Scientist: The starting design is a nanobody against human PRELI domain-containing protein 2 (PRELID2).

Target: MGVSVDVHQVYKYPFEQVVASFLRKYPNPMDKNVISVKIMEEKRDESTGVIYRKRIAICQNVVPEILRKSLSTLVILCWKKVSILKVPNIQLEEESWLNPRERNMAIRSHCLTWTQYASMKEESVFRESMENPNWTEFIQRGRISITGVGFLNCVLETFASTFLRQGAQKGIRIMEMLLKEQCGAPLAE

Starting nanobody: EVQLVESGGGLVQPGGSLRLSCAASGFTFSSWSMYWVRQAPGKGLEWVSEISYSHSSTKYPDSVKGRFTISRDNAKNTLYLQMNSLRPEDTAVYYCAEETPEYWIAMYEGKEPTWRKRGQGTLVTVSS

Backbone model:
Amino acid sequence: MGVSVDVHQVYKYPFEQVVASFLRKYPNPMDKNVISVKIMEEKRDESTGVIYRKRIAICQNVVPEILRKSLSTLVILCWKKVSILKVPNIQLEEESWLNPRERNMAIRSHCLTWTQYASMKEESVFRESMENPNWTEFIQRGRISITGVGFLNCVLETFASTFLRQGAQKGIRIMEMLLKEQCGAPLAE
Amino acid sequence: EVQLVESGGGLVQPGGSLRLSCAASGFTFSSWSMYWVRQAPGKGLEWVSEISYSHSSTKYPDSVKGRFTISRDNAKNTLYLQMNSLRPEDTAVYYCAEETPEYWIAMYEGKEPTWRKRGQGTLVTVSS
């Protein structure tokens, strides 16, 4: 079954500025968990102007530290019994479709690490707001499903959903910082 | 988890009116743009209306423009569709839906646009 985390955020900046800040998000000093990002493929559709890009991100695995700090006996037991959770780094694959003409950008990512135990996927879109053409809407859905740990699946899924939610909030904070530094104060209604 | 429950459908004569409701729970309804879509017998899903999260912007296809009005009450977590001057071709099961990234990704992959059907929908039948 799995758990999902849904996010909706309005950035009070034009689409082009938000996308530029998003593309500069990695590497970012405030997100020390992202070690490297490498572009694996890029295609431009000349008839539509849509830019497809595939990237691989390597991130520091913070799961062991988070589990070790848990007060839950079940979570601590999981940490002790599942050595695969202790790999030093994780890999994420990200695909993006940037449409400058229609002012939207769709993004799909999934984790390449732990695939025999878990599915971790995330889909997002940035688009010009219907409320104000100088604003950008961000919509994200993250999903995690754990299948290889037996009765502990639900416990780990609940813990992971909390982690995903906190990561999304951190990502929003980083975006707002970059936008303010690069573009100044948010645009009023 | 997102839950959407549609109601208000029924049998009506051509030229009649109906008001559909969609009760939302499991998410912050007031932050999300919402849609009505419909599925006629033997057909795929057809977009019918869209309303922004603040309700200040609405959109309709030509087939229903001027006859249908989408609205929302963010305090009650409820979406509405007022349908006037109903025609037999409006006969369908009507669903409400929230905007998702899956719609955009399907378009870029060359696939049919998709909306996730959360509830069972509400049947509207227009016949003499």

How does it sit, numbering each chain sequentially rather than by an antibody scheme?

Colleague: All structures and binding effects here are computed, not measured. The nanobody lies across the target's strands. Its CDR1 meets target His8, its CDR2 surrounds target loop residues Met130 and Glu131, and its CDR3 stretches from target Trp97 to Arg141.

Scientist: What about P101I+Y108T in CDR3? Binder Pro101 rests on target Glu123, Ser124, Ile139 and Gln140. Binder Tyr108 lies against target Val50, Trp97 and Ala106 and hydrogen-bonds to Asn99 and Asn104.

Colleague: The mutant ranks worse, so the start remains the baseline. It has no reliable placement on the target. Losing proline's rigidity or tyrosine's broad ring could be responsible.

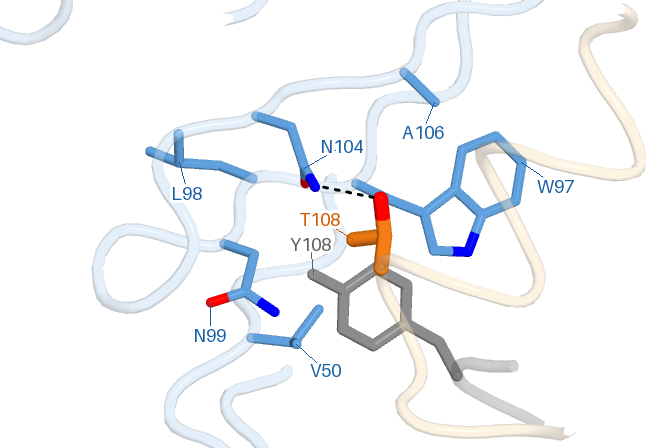
Y108T near target Val50, Trp97 and Asn99, with the old binder overlaid on the new pose (old side chain gray, new orange, target blue). The close-ups each come from a single predicted structure, whose polar contacts are dashed; the description keeps to bonds found in a majority of the models.

Scientist: And Y53K+E98H? Binder Tyr53 in CDR2 touches target His8, Val10, Glu131 and Glu137, while binder Glu98 in CDR3 forms a salt bridge with target Arg141.

Colleague: It ranks about level, and the baseline stays. Lys53 only grazes target Glu131, and His98 has no lasting partner. New hydrogen bonds elsewhere, including binder Tyr35 to target Arg127, may compensate.

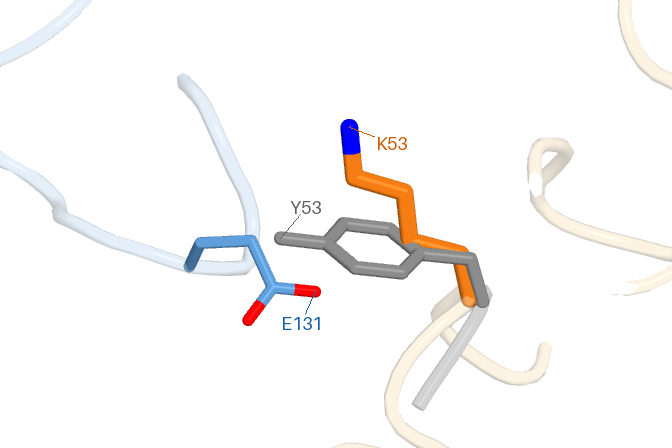
Y53K beside target Glu131, with the old binder overlaid on the new pose.

Scientist: W32Y+E98D changes that glutamate along with CDR1's Trp32, which covers target Asp6, His8 and Ile139. What happens?

Colleague: Predicted binding is essentially unchanged, and neither mutation is kept. Tyr32 retains only target His8, and the shorter Asp98 loses the salt bridge. Again, added hydrogen bonds, such as binder Ser33 to target Glu137, may offset the losses.

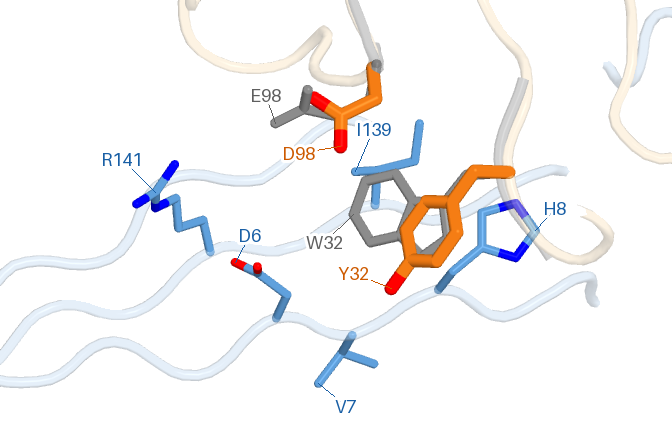
W32Y+E98D with target Asp6, His8, Ile139 and Arg141.

Scientist: What of E98R+K117E in CDR3? Binder Glu98 pairs with target Arg141, while binder Lys117 has no stable contact.

Colleague: It ranks far better and becomes the baseline. Arg98 forms a salt bridge with target Asp6, and Glu117 takes over target Arg141. Each also sits near a like charge, but pairing both target residues plausibly outweighs that. Neither mutation can take the credit alone.

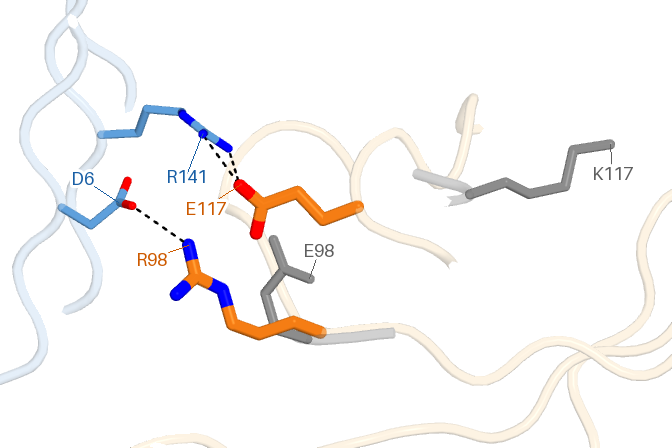
E98R+K117E with target Asp6 and Arg141.

Scientist: How about W32T? In this baseline, binder Trp32 touches target Asp6, Val7, His8 and Ile139.

Colleague: That is predicted to weaken binding, so tryptophan stays. Thr32 makes no persistent contact, and CDR2 loses hydrogen bonds to target Glu131. Threonine is probably too small to span these strands.

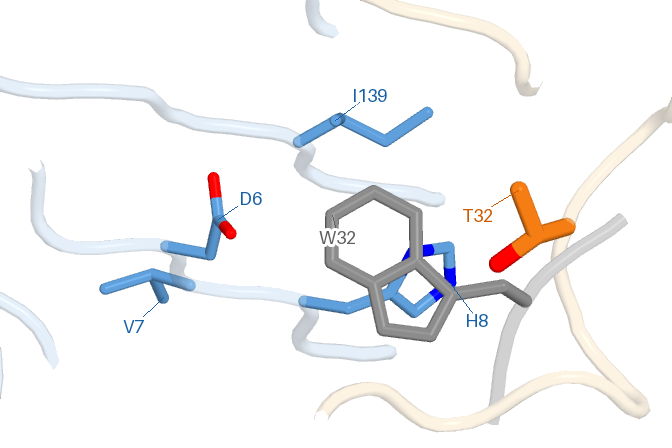
W32T with target Asp6, Val7, His8 and Ile139.

Scientist: And S33H next door? Binder Ser33 only brushes target Arg127, Met130 and Glu137.

Colleague: The calculation has no real preference, and serine stays. His33 touches target Met130 and hydrogen-bonds to Glu137, but binder Ser52 and Tyr53 lose their respective contacts with those residues. It looks like an even trade.

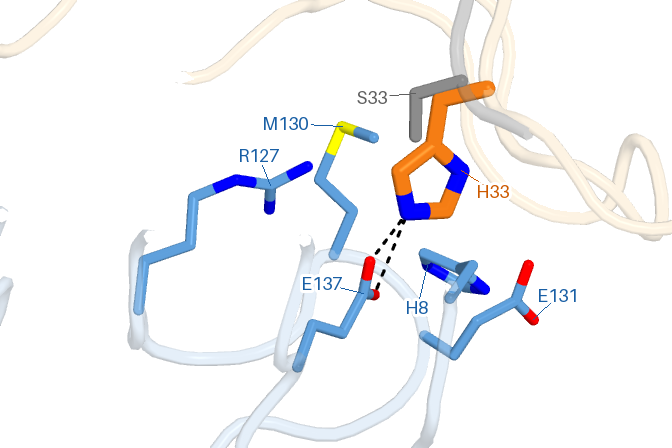
S33H with target Arg127, Met130 and Glu137.

Scientist: What does Y53W+E117K do? Binder Tyr53 now touches target His8, Glu131 and Glu137, and binder Glu117 pairs with target Arg141.

Colleague: It is strongly disfavored by the calculation and is dropped. No dependable pose emerges. Restoring lysine removes an acidic partner for target Arg141, a plausible cost, though tryptophan's bulk may contribute.

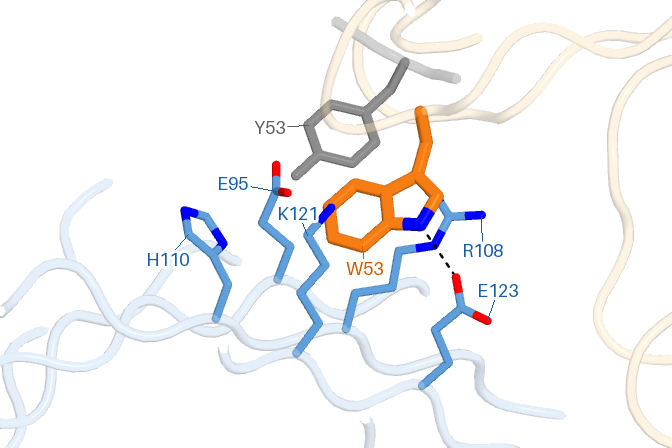
Y53W with target Glu95, Arg108 and His110, the old binder overlaid on the new pose.

Scientist: And S52W+E117K? Besides that same glutamate, it replaces CDR2's Ser52, which touches target Met130 and hydrogen-bonds to Glu131.

Colleague: This mutant ranks far worse, leaving the baseline intact. Its placement is uncertain too. The shared E117K is a natural suspect, but both mutants also add a tryptophan that could crowd CDR2.

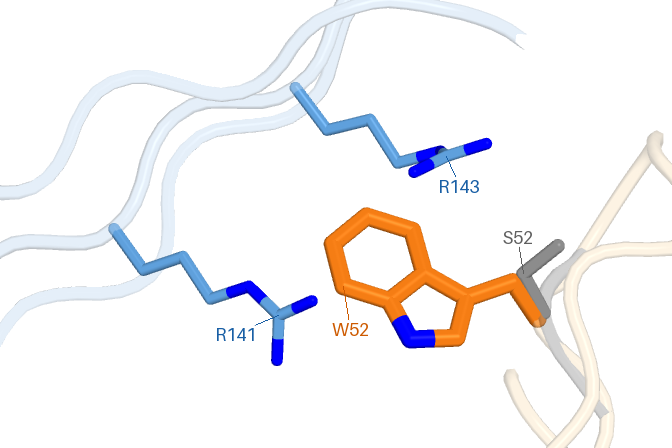
S52W with target Arg141 and Arg143, the old binder overlaid on the new pose.

Scientist: What about S33Q, at the binder serine skimming target Arg127, Met130 and Glu137?

Colleague: It is predicted to boost binding and joins the baseline. Gln33 hydrogen-bonds to target Arg127, and binder Ser52 settles against target Glu131. Glutamine seems to offer reach that serine lacks, without displacing neighboring contacts as histidine does.

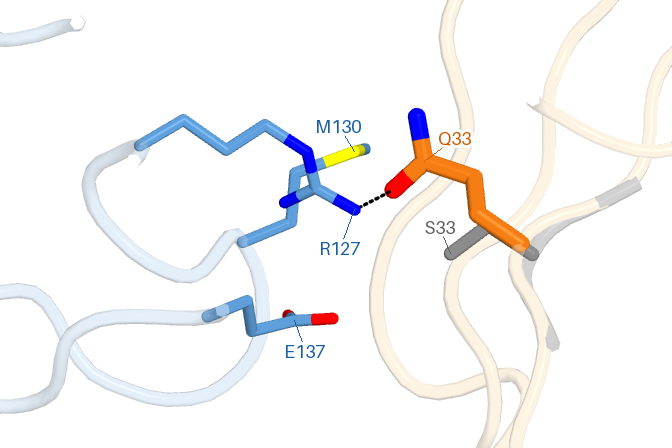
S33Q with target Arg127, Met130 and Glu137.

Scientist: How does Y53K+H55R fare in CDR2? Binder Tyr53 meets target Val10, Glu131 and Glu137, and binder His55 lightly touches target Glu131.

Colleague: It is predicted to diminish binding and is set aside. Lys53 gains a salt bridge to target Glu137 but loses Val10, while Arg55 finds no regular partner. Binder Gln33 loses its hydrogen bond and binder Trp32 some packing, which may outweigh the new charge pair.

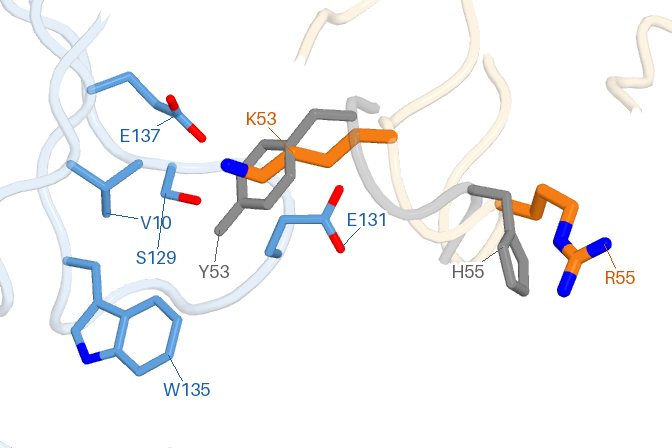
Y53K+H55R with target Val10, Glu131 and Glu137.

Scientist: And H55A+S57L? Binder His55 grazes target Glu131, and binder Ser57 rests against target Met130.

Colleague: The calculation disfavors it, so the baseline holds. Ala55 and Leu57 keep much the same contacts, which leaves the result largely unexplained.

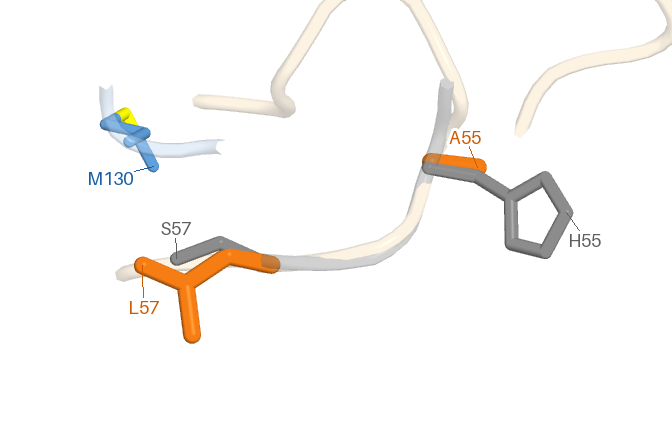
H55A+S57L with target Met130.

Scientist: What about Y53H+Y108S? Binder Tyr53 touches target Val10, Glu131 and Glu137, while binder Tyr108 covers the patch around target Trp97 and bonds to Asn99 and Asn104.

Colleague: It ranks about the same and is not carried forward. His53 hydrogen-bonds to target Glu137 and, through backbone, to Glu131. Ser108 keeps only target Trp97. Those bonds and extra packing by binder Ile105 and Glu109 may compensate, so the Tyr108 ring appears dispensable in this setting.

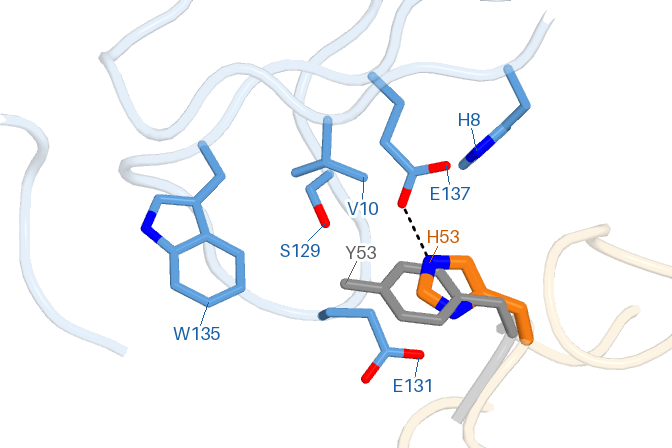
Y53H with target Val10, Glu131 and Glu137.

Scientist: And H55G+R116D? Binder His55 is at the fringe of target Glu131, and CDR3's Arg116 has no consistent contact in this baseline.

Colleague: The pair is predicted to strengthen binding and becomes the baseline. Asp116 forms salt bridges with target Arg141 and Arg143, while Gly55 stays peripheral. Charge matching is the likelier explanation, although glycine's flexibility could contribute.

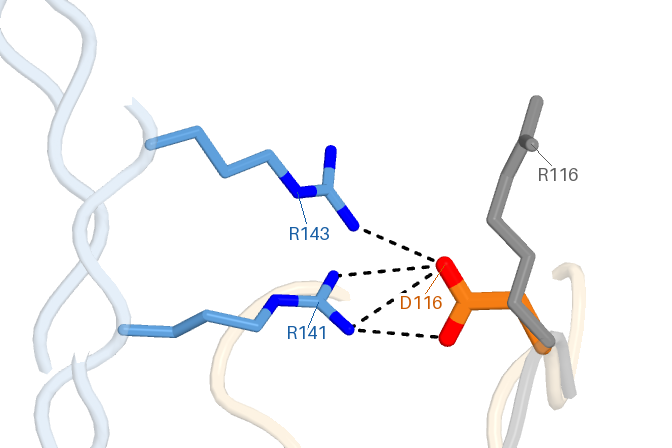
R116D with target Arg141 and Arg143.

Scientist: What happens with W32F+P101I? Binder Trp32 covers target Asp6, Val7, His8 and Ile139. Binder Pro101 lies over target Glu123 through Val125 and Ile139 through Arg141.

Colleague: It ranks worse and is not kept. Ile101 preserves proline's contacts, but Phe32 only skims target Asp6 and His8. Lost tryptophan packing would fit the W32T result, though a cost from losing proline's rigidity remains possible.

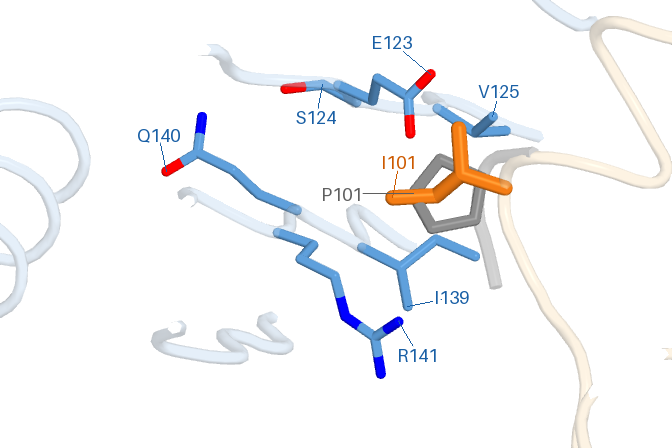
P101I with target Glu123, Val125, Ile139 and Arg141.

Scientist: Which design ranks best overall?

Colleague: The one carrying S33Q+H55G+E98R+R116D+K117E. It ranks far better than the start, and its interface is predicted with confidence.

Final nanobody: EVQLVESGGGLVQPGGSLRLSCAASGFTFSSWQMYWVRQAPGKGLEWVSEISYSGSSTKYPDSVKGRFTISRDNAKNTLYLQMNSLRPEDTAVYYCARETPEYWIAMYEGKEPTWDERGQGTLVTVSS

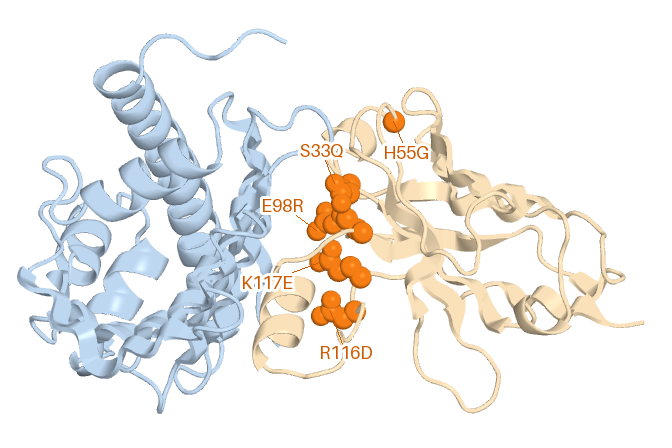
The final complex, with the target pale blue, the binder pale orange and side chains differing from the start as orange spheres.

Scientist: So what does this target want from a binder?

Colleague: The predictions favor matched charges: acidic side chains at binder positions 116 and 117 facing the target's Arg141 and Arg143 patch, and arginine at binder position 98 facing target Asp6. That evidence comes from paired mutations. Single mutations support a broad tryptophan at binder position 32, over target His8 and Ile139, and glutamine at 33, reaching target Arg127.

In the modelled interface, the binder's small, polar Ser52, Ser54 and Ser56 hold target Glu131, with binder Tyr53 alongside. Binder Pro101, Trp104, Ile105 and Tyr108 supply largely hydrophobic packing across the strands, while binder Glu99 and Glu109 pair with target Arg127 and Arg108.

The predictions argue against a small side chain at binder position 32. Less directly, they caution against lysine at 117, tryptophan at 52 or 53, and isoleucine at 101, each seen only in combination. They tend to favor new polar contacts that leave the surrounding interface largely intact.